Recognition of an archaeal cold-shock protein by a nanobody

The surface covered by this nanobody is a β-sheet face of an archaeal cold-shock protein, where exposed aromatic side chains are bordered by charged, mostly basic residues in the strands and loops. All structures and effects on binding described here are a prediction model's presumably reasonable guesses, not measurements.

Target sequence: MEGTVKWFNRRKGYGFLAGDDGNEYFVHHSAVQGDAFLNENDKVTFEPVQDDRGRKAQNVVKADGQGQEQEQEEEQKEE

Starting nanobody: EVQLQASGGGLVQAGGSLRLSCAASGSIDSSWAVAWYRQSPGKERELVAKSIRGKTTYADSVKGRFTISNDAAKNTVDLQMNSLKPEDTAVYYCNAIELVYYFLGNDEYGVWGQGTQVTVSS

Co-folded model of the target and the binder:
């Protein structure tokens, strides 16, 4: 599922995502792949999970626009 | 650190109303899950109402009669109880837990208030 970080509290290690389905998902930093830090408005992909405690995100991956904003200038310059 | 103090219990006739209040010694905000539980003698403690990020959930036996609410100005979590029945007789407990521990299932980090007795006479 794709989504956006609503907010993330770095001190407490958790936050919430807005999923493409219009639902809110709890995210703990331990569910984030690659030890990346989440920032408000980051685009992510994640596995939605629901249990008796609510909706949670697992296997959270930042979209390329975060730490992988491959500058198009490299490929542009190659052309 | 948060400490909880429940109040507002008492004796009321069936069909009456009571408002329970749970005062917190520390700040309880949207980063906390809050709840009211009750326990009758010889029975297990049961969830009555919970509030998590503005979403409220109620036990089936109290839906439509009880309302949980937060008063941020007073730093309290209240339980309005209407149309009370003798079956509602119990000791009522408030509980608060930070969302991170709630969602991770670490209930041992929850904070409990002392109970307040509610007795509903027919």
């Amino acid at each position: 599922m794709e989504g956006t970080v609503k907010w993330f509290n770095r001190r407490k290690g958790y936050g919430f995502l807005a999923g493409d389905d219009g639902n809110e998902y709890f995210v703990h930093h331990s569910a984030v792949q690659g030890d990346a830090f989440l920032n408000e408005n980051d685009k992510v992909t994640f596995e939605p999970v629901q249990d008796d405690r609510g909706r949670k995100a697992q296997n959270v991956v930042k979209a390329d626009g975060q730490g992988q904003e491959q500058e198009q200038e490299e490929e542009q310059k190659e052309e | 650190e948060v400490q909880l103090q429940a109040s507002g219990g008492g004796l009321v006739q069936a069909g009456g109303s009571l408002r329970l209040s749970c005062a917190a010694s520390g700040s309880i905000d949207s980063s906390w899950a809050v709840a009211w539980y009750r326990q009758s003698p010889g029975k297990e403690r049961e969830l009555v109402a919970k509030s998590i990020r503005g979403k409220t959930t109620y036990a089936d036996s109290v839906k439509g009669r009880f309302t949980i609410s937060n008063d941020a100005a007073k730093n309290t979590v209240d339980l309005q109880m209407n149309s009370l029945k003798p079956e509602d007789t119990a000791v009522y407990y408030c509980n608060a837990i930070e969302l991170v521990y709630y969602f991770l299932g670490n209930d041992e980090y929850g904070v409990w208030g002392q109970g307040t007795q509610v007795t509903v006479s027919s």

Numbering is sequential along each chain, and both chains happen to have an Arg53. Each trial modifies the parent, meaning the best design so far.

1. Tyr102Glu and Phe103Trp alter the binder's CDR3 loop. Tyr102 lies against target Arg53, while Phe103 sits among target Phe16, Phe26, Arg53, Gly54 and Lys56. The calculation strongly disfavors the pair. No reliable binding geometry emerges, perhaps because the indole is too large or because glutamate cannot replace the packing of a ring.

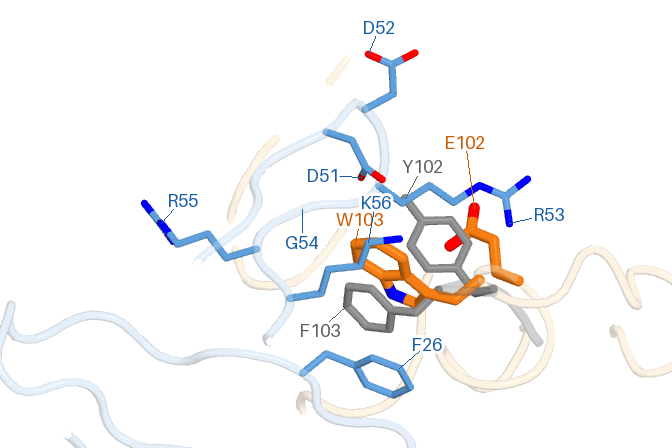
Phe103Trp and Tyr102Glu, with old side chains in gray, new ones in orange, and target residues including Phe26, Arg53 and Lys56 in blue. The close-ups each come from a single predicted structure, whose polar contacts are dashed; a bond that most other predictions lack is treated as absent in the text.

2. Leu99Ile, Val100Glu and Phe103Leu change the same phenylalanine and two residues that rest on target Tyr14, with Leu99 also reaching Phe16. Predicted affinity is much lower. Positions 99 and 103 both lose target Phe16, and Glu100 lies against target Tyr14 and Phe26. Poorer packing and a charge on an aromatic surface are both plausible costs.

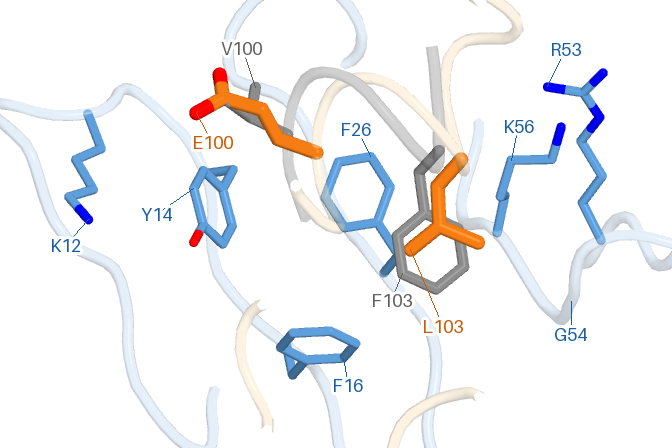
Phe103Leu and Val100Glu beside target Tyr14, Phe16 and Phe26.

3. Val34Thr in CDR1 and Ile52Val in CDR2 replace residues with no persistent target contact. The variant is superior by the score and becomes the parent. Neither new residue engages the target, so the contacts do not explain the gain.

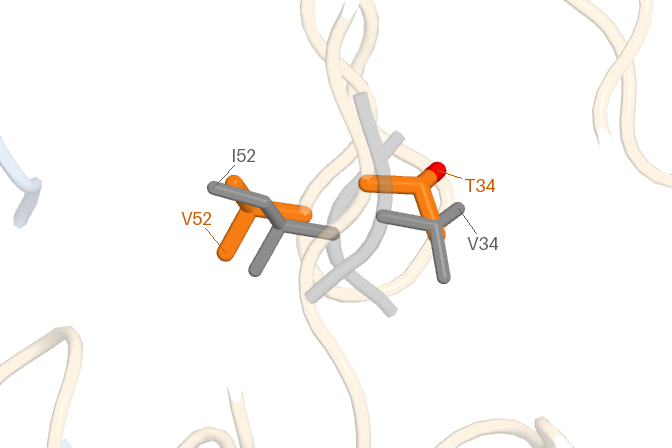
Val34Thr and Ile52Val, with no target residue near enough to draw.

4. Glu98Asp, Val100Tyr and Phe103Thr affect CDR3 residues that respectively graze target Lys12, rest on Tyr14 and occupy the site beside Phe16 and Phe26. Together they are predicted to destabilize the complex greatly. The nanobody can no longer be placed with confidence. Threonine may be too small to stand in for phenylalanine, though the other changes could contribute.

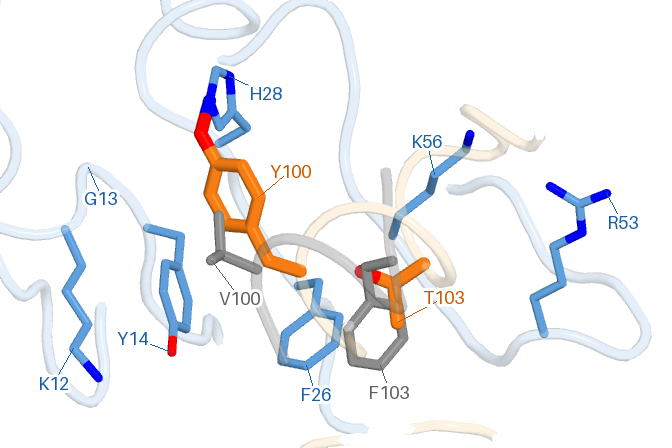
Phe103Thr and Val100Tyr with target Tyr14, Phe26 and His28.

5. Tyr101Leu removes a CDR3 ring that only brushes target Arg53. The result is inferior by the score. Leucine makes no lasting target contact; the tyrosine may help by supporting the loop's shape.

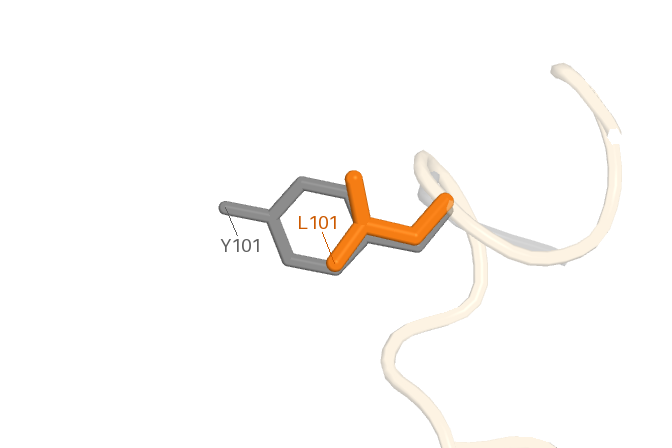
Tyr101Leu, with no target residue within drawing range.

6. Phe103His is combined with Leu104Ile, which changes the residue lying on target His28. Predicted affinity falls sharply. Ile104 retains that contact. His103 keeps target Phe26 and hydrogen-bonds to the backbone of target Arg53, but loses the phenylalanine's other packing, suggesting that a polar bond is poor compensation here.

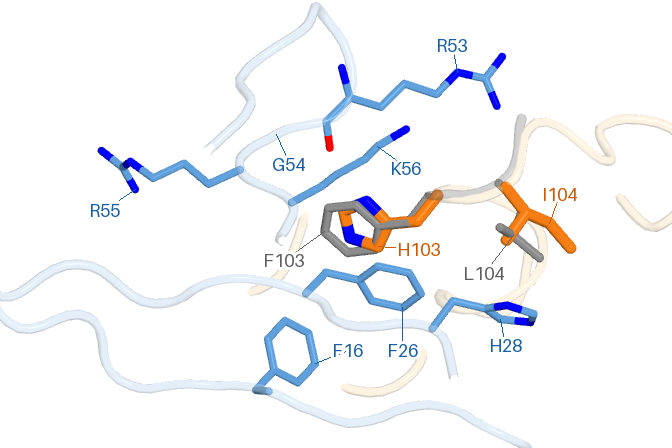
Phe103His and Leu104Ile near target Phe16, Phe26, His28 and Arg53.

7. Gly105Leu adds a side chain where CDR3 skims target Arg53. This change is heavily disfavored by the calculation. A backbone hydrogen bond to that arginine appears, so the contacts do not account for the loss. The loop may need a conformation that glycine adopts more easily.

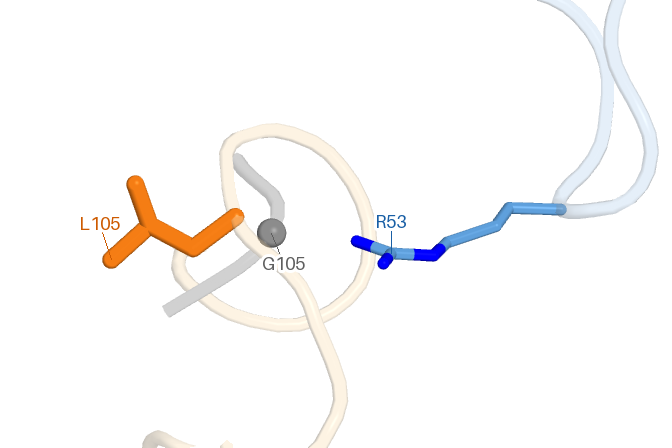
Gly105Leu next to target Arg53.

8. Leu99Gln, Val100Leu and Tyr102Trp change the two residues on target Tyr14 and the ring on target Arg53. The combination is predicted to stabilize the complex and is carried forward. Gln99 keeps its packing on target Tyr14 and Phe16 and adds a hydrogen bond to Tyr14. Binder Leu100 and Leu104 now reach target Phe26, while Trp102 preserves the packing and hydrogen bonds with the arginine. The new bond and fuller aromatic coverage probably help, but no single change can be credited.

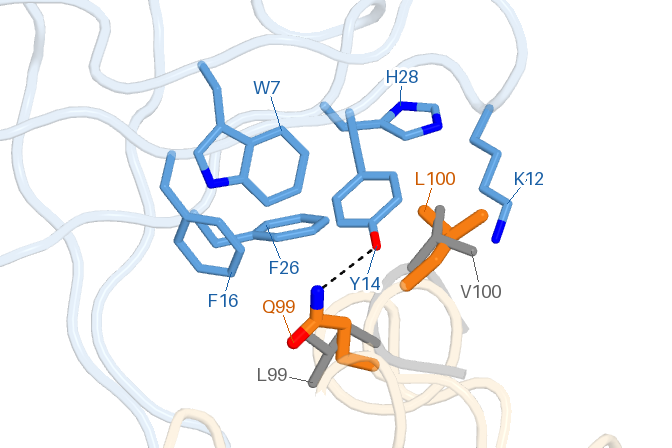
Leu99Gln and Val100Leu against target Tyr14, Phe16 and Phe26.

9. Arg53Phe, Gln99Ala and Trp102Tyr are made together. The binder's Arg53, in CDR2, lies on target Phe16 and forms a salt bridge with Glu24, close to the like charge of Lys6; Gln99 and Trp102 hold target Tyr14 and Arg53. By the score, the variant is far inferior. Phe53 meets target Trp7 and Phe16 but cannot pair with Glu24, and Ala99 hardly reaches Tyr14. Binder Leu100 and Leu104 leave target Phe26, and binder Glu98 loses a salt bridge to Lys12. These losses apparently outweigh the added aromatic contact.

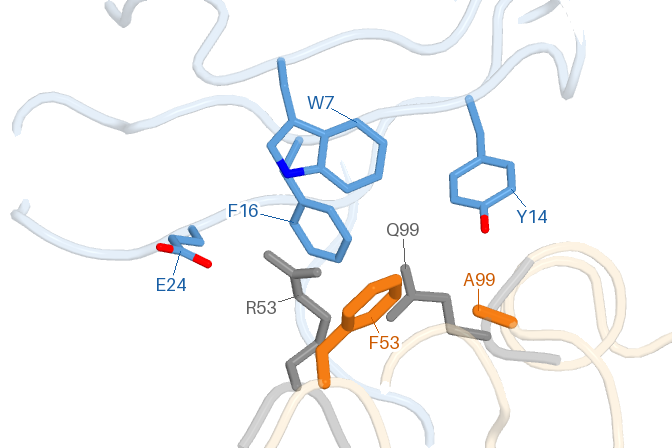
Arg53Phe and Gln99Ala with target Trp7, Tyr14, Phe16 and Glu24.

10. Glu98Pro replaces the CDR3 carboxylate that pairs with target Lys12 in the parent. A large destabilization of the complex is predicted. Proline has no stable target contact, although binder Arg53 gains a salt bridge to target Glu79. Both the lost ion pair and proline's restricted backbone could be responsible.

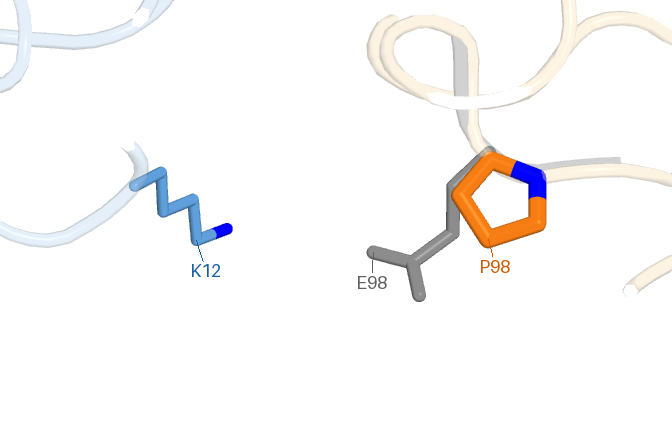
Glu98Pro beside target Lys12.

11. Trp102His and Phe103Glu exchange the two rings that meet target Arg53, the second of which also lies on Phe16 and Phe26. The calculation disfavors them by a wide margin and yields no dependable arrangement of the partners. Despite the basic residues nearby, a carboxylate probably suits this aromatic site poorly, though His102 may share the cost.

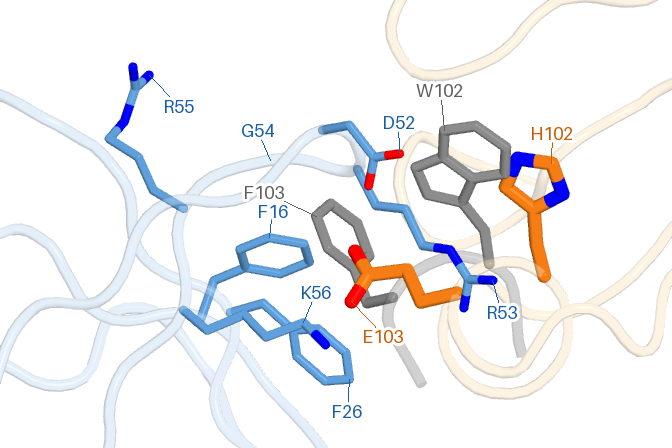
Phe103Glu and Trp102His near target Phe16, Phe26, Arg53 and Lys56.

12. Gln99Met replaces the amide bonded to target Tyr14 with a nonpolar side chain of similar length. Predicted affinity is lower. Methionine still covers target Tyr14 and Phe16, but the hydrogen bond is gone and binder Leu100 and Leu104 lose target Phe26. The bond may therefore help to seat the loop.

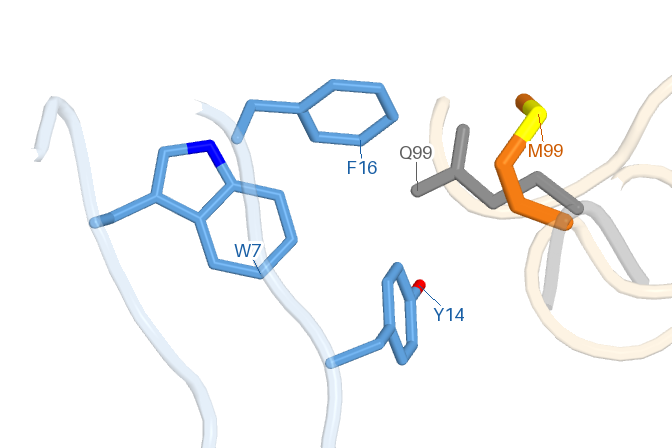
Gln99Met among target Trp7, Tyr14 and Phe16.

13. Lys50Arg alters a CDR2 residue in marginal contact with target Asp52. The calculation favors the change, which joins the parent. Arg50 keeps the positive charge but has no consistent partner on the target, leaving the gain unexplained by contacts.

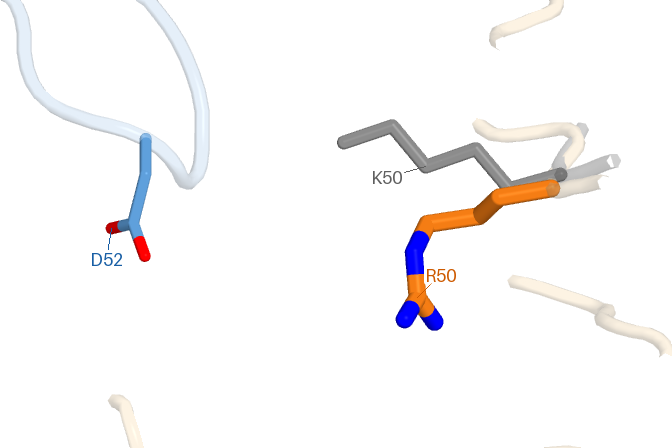
Lys50Arg with target Asp52.

14. Arg53His, Trp102Asp and Asn106Arg replace, respectively, the partner of target Glu24, the ring on target Arg53 and a CDR3 residue that lightly touches that arginine. The design is markedly inferior by the score, and its position on the target becomes uncertain. Loss of the salt bridge, loss of ring packing and repulsion between arginines are all possible causes.

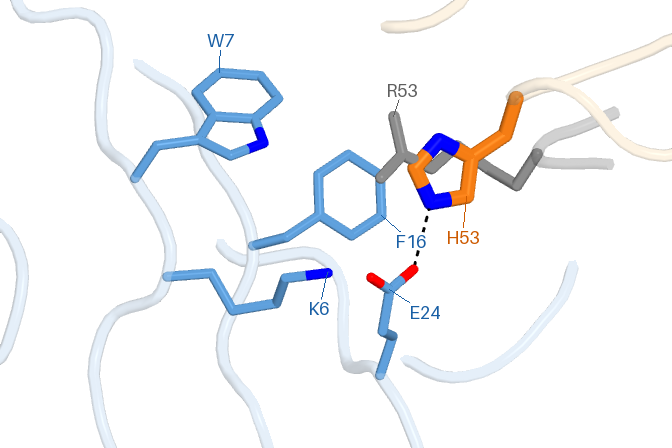
Binder Arg53His with target Lys6, Trp7, Phe16 and Glu24.

15. Leu100Val shortens the residue spanning target Tyr14 and Phe26, and Phe103Tyr adds a hydroxyl to the ring between the target's sheet and loop. Predicted affinity is far lower. Val100 keeps both partners, whereas Tyr103 retains target Phe16, Phe26 and Arg53 but stops packing against Gly54 and Lys56. The hydroxyl may displace the ring, although the smaller valine could also matter.

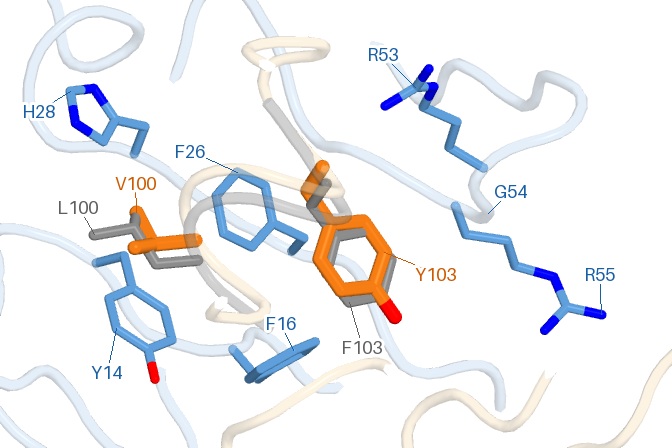
Phe103Tyr and Leu100Val beside target Tyr14, Phe16, Phe26 and Gly54.

16. Leu104Pro changes the CDR3 residue that covers target Phe26 and His28. It is predicted to destabilize the complex severely, and no well-defined binding mode remains. Proline shortens the side chain's reach and removes a backbone NH, which may distort the loop beside binder Phe103.

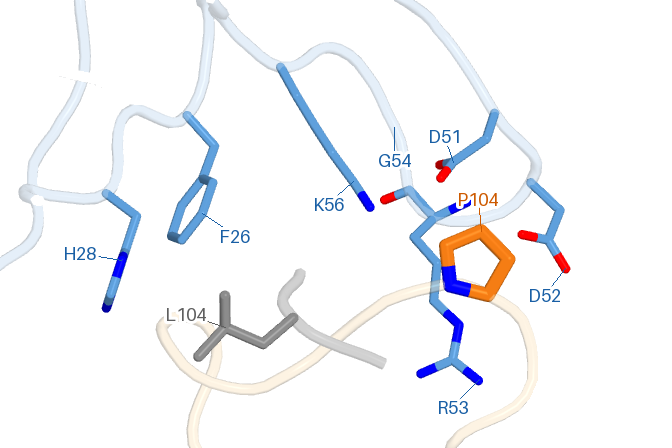
Leu104Pro, laid onto the parent's pose, with target Phe26, His28 and Arg53.

17. Leu100Trp enlarges the side chain lying across target Tyr14 and Phe26. The calculation strongly disfavors it. Tryptophan keeps both contacts and adds target Lys12, but binder Gln99 loses its hydrogen bond to Tyr14 and binder Phe103 leaves Gly54. The extra bulk probably pushes these neighbors out of place.

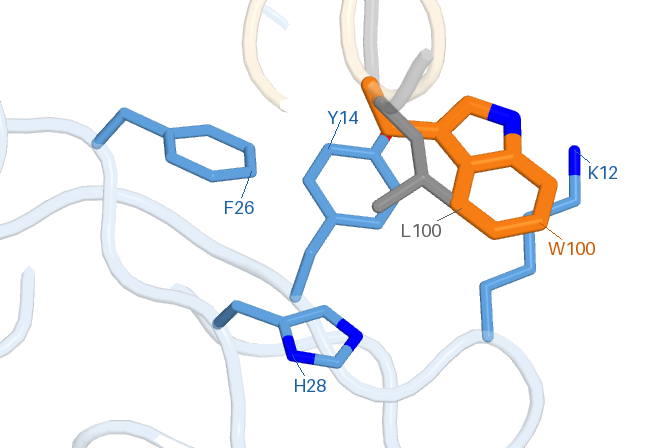
Leu100Trp with target Lys12, Tyr14, Phe26 and His28.

The best design is the one from trial 13, which is far superior to the start by the score. It carries Val34Thr, Lys50Arg, Ile52Val, Leu99Gln, Val100Leu and Tyr102Trp.

Final nanobody: EVQLQASGGGLVQAGGSLRLSCAASGSIDSSWATAWYRQSPGKERELVARSVRGKTTYADSVKGRFTISNDAAKNTVDLQMNSLKPEDTAVYYCNAIEQLYWFLGNDEYGVWGQGTQVTVSS

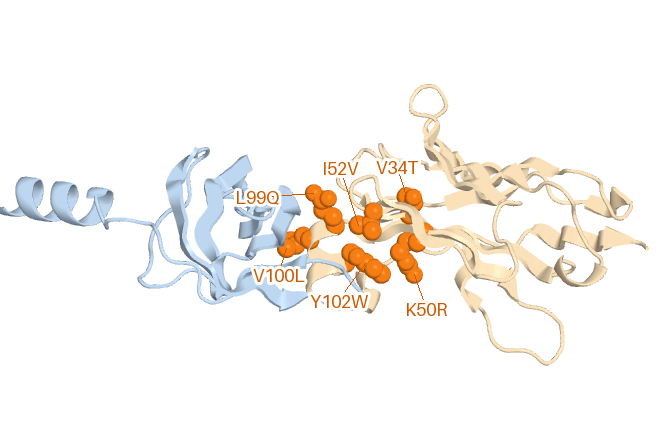
The final complex, with the target in pale blue, the binder in pale orange and side chains that differ from the start as orange spheres.

The predictions favor a CDR3 that fits closely over the target's aromatic face. At its center, binder Phe103 joins target Phe16 and Phe26 to the Arg53 loop and makes a backbone hydrogen bond to Lys56. Every variant lacking it fares much worse, although it is never changed alone. Around it, the favored binder has glutamine at 99 to bond with target Tyr14, medium-sized hydrophobic leucines at 100 and 104 over target Tyr14, Phe26 and His28, and a large aromatic ring at 102 against target Arg53.

At the rim, the favored design pairs opposite charges: binder Arg53 with target Glu24, binder Glu98 with target Lys12, and the untested binder Asp107 with target Arg53. Binder Tyr101, Gly105, Arg50 and the combination of Thr34 and Val52 are also preferred despite little direct contact. The predictions argue against proline at 98 or 104 and excess bulk at 100 or 105, and, from combined changes only, against placing a carboxylate on the aromatic face.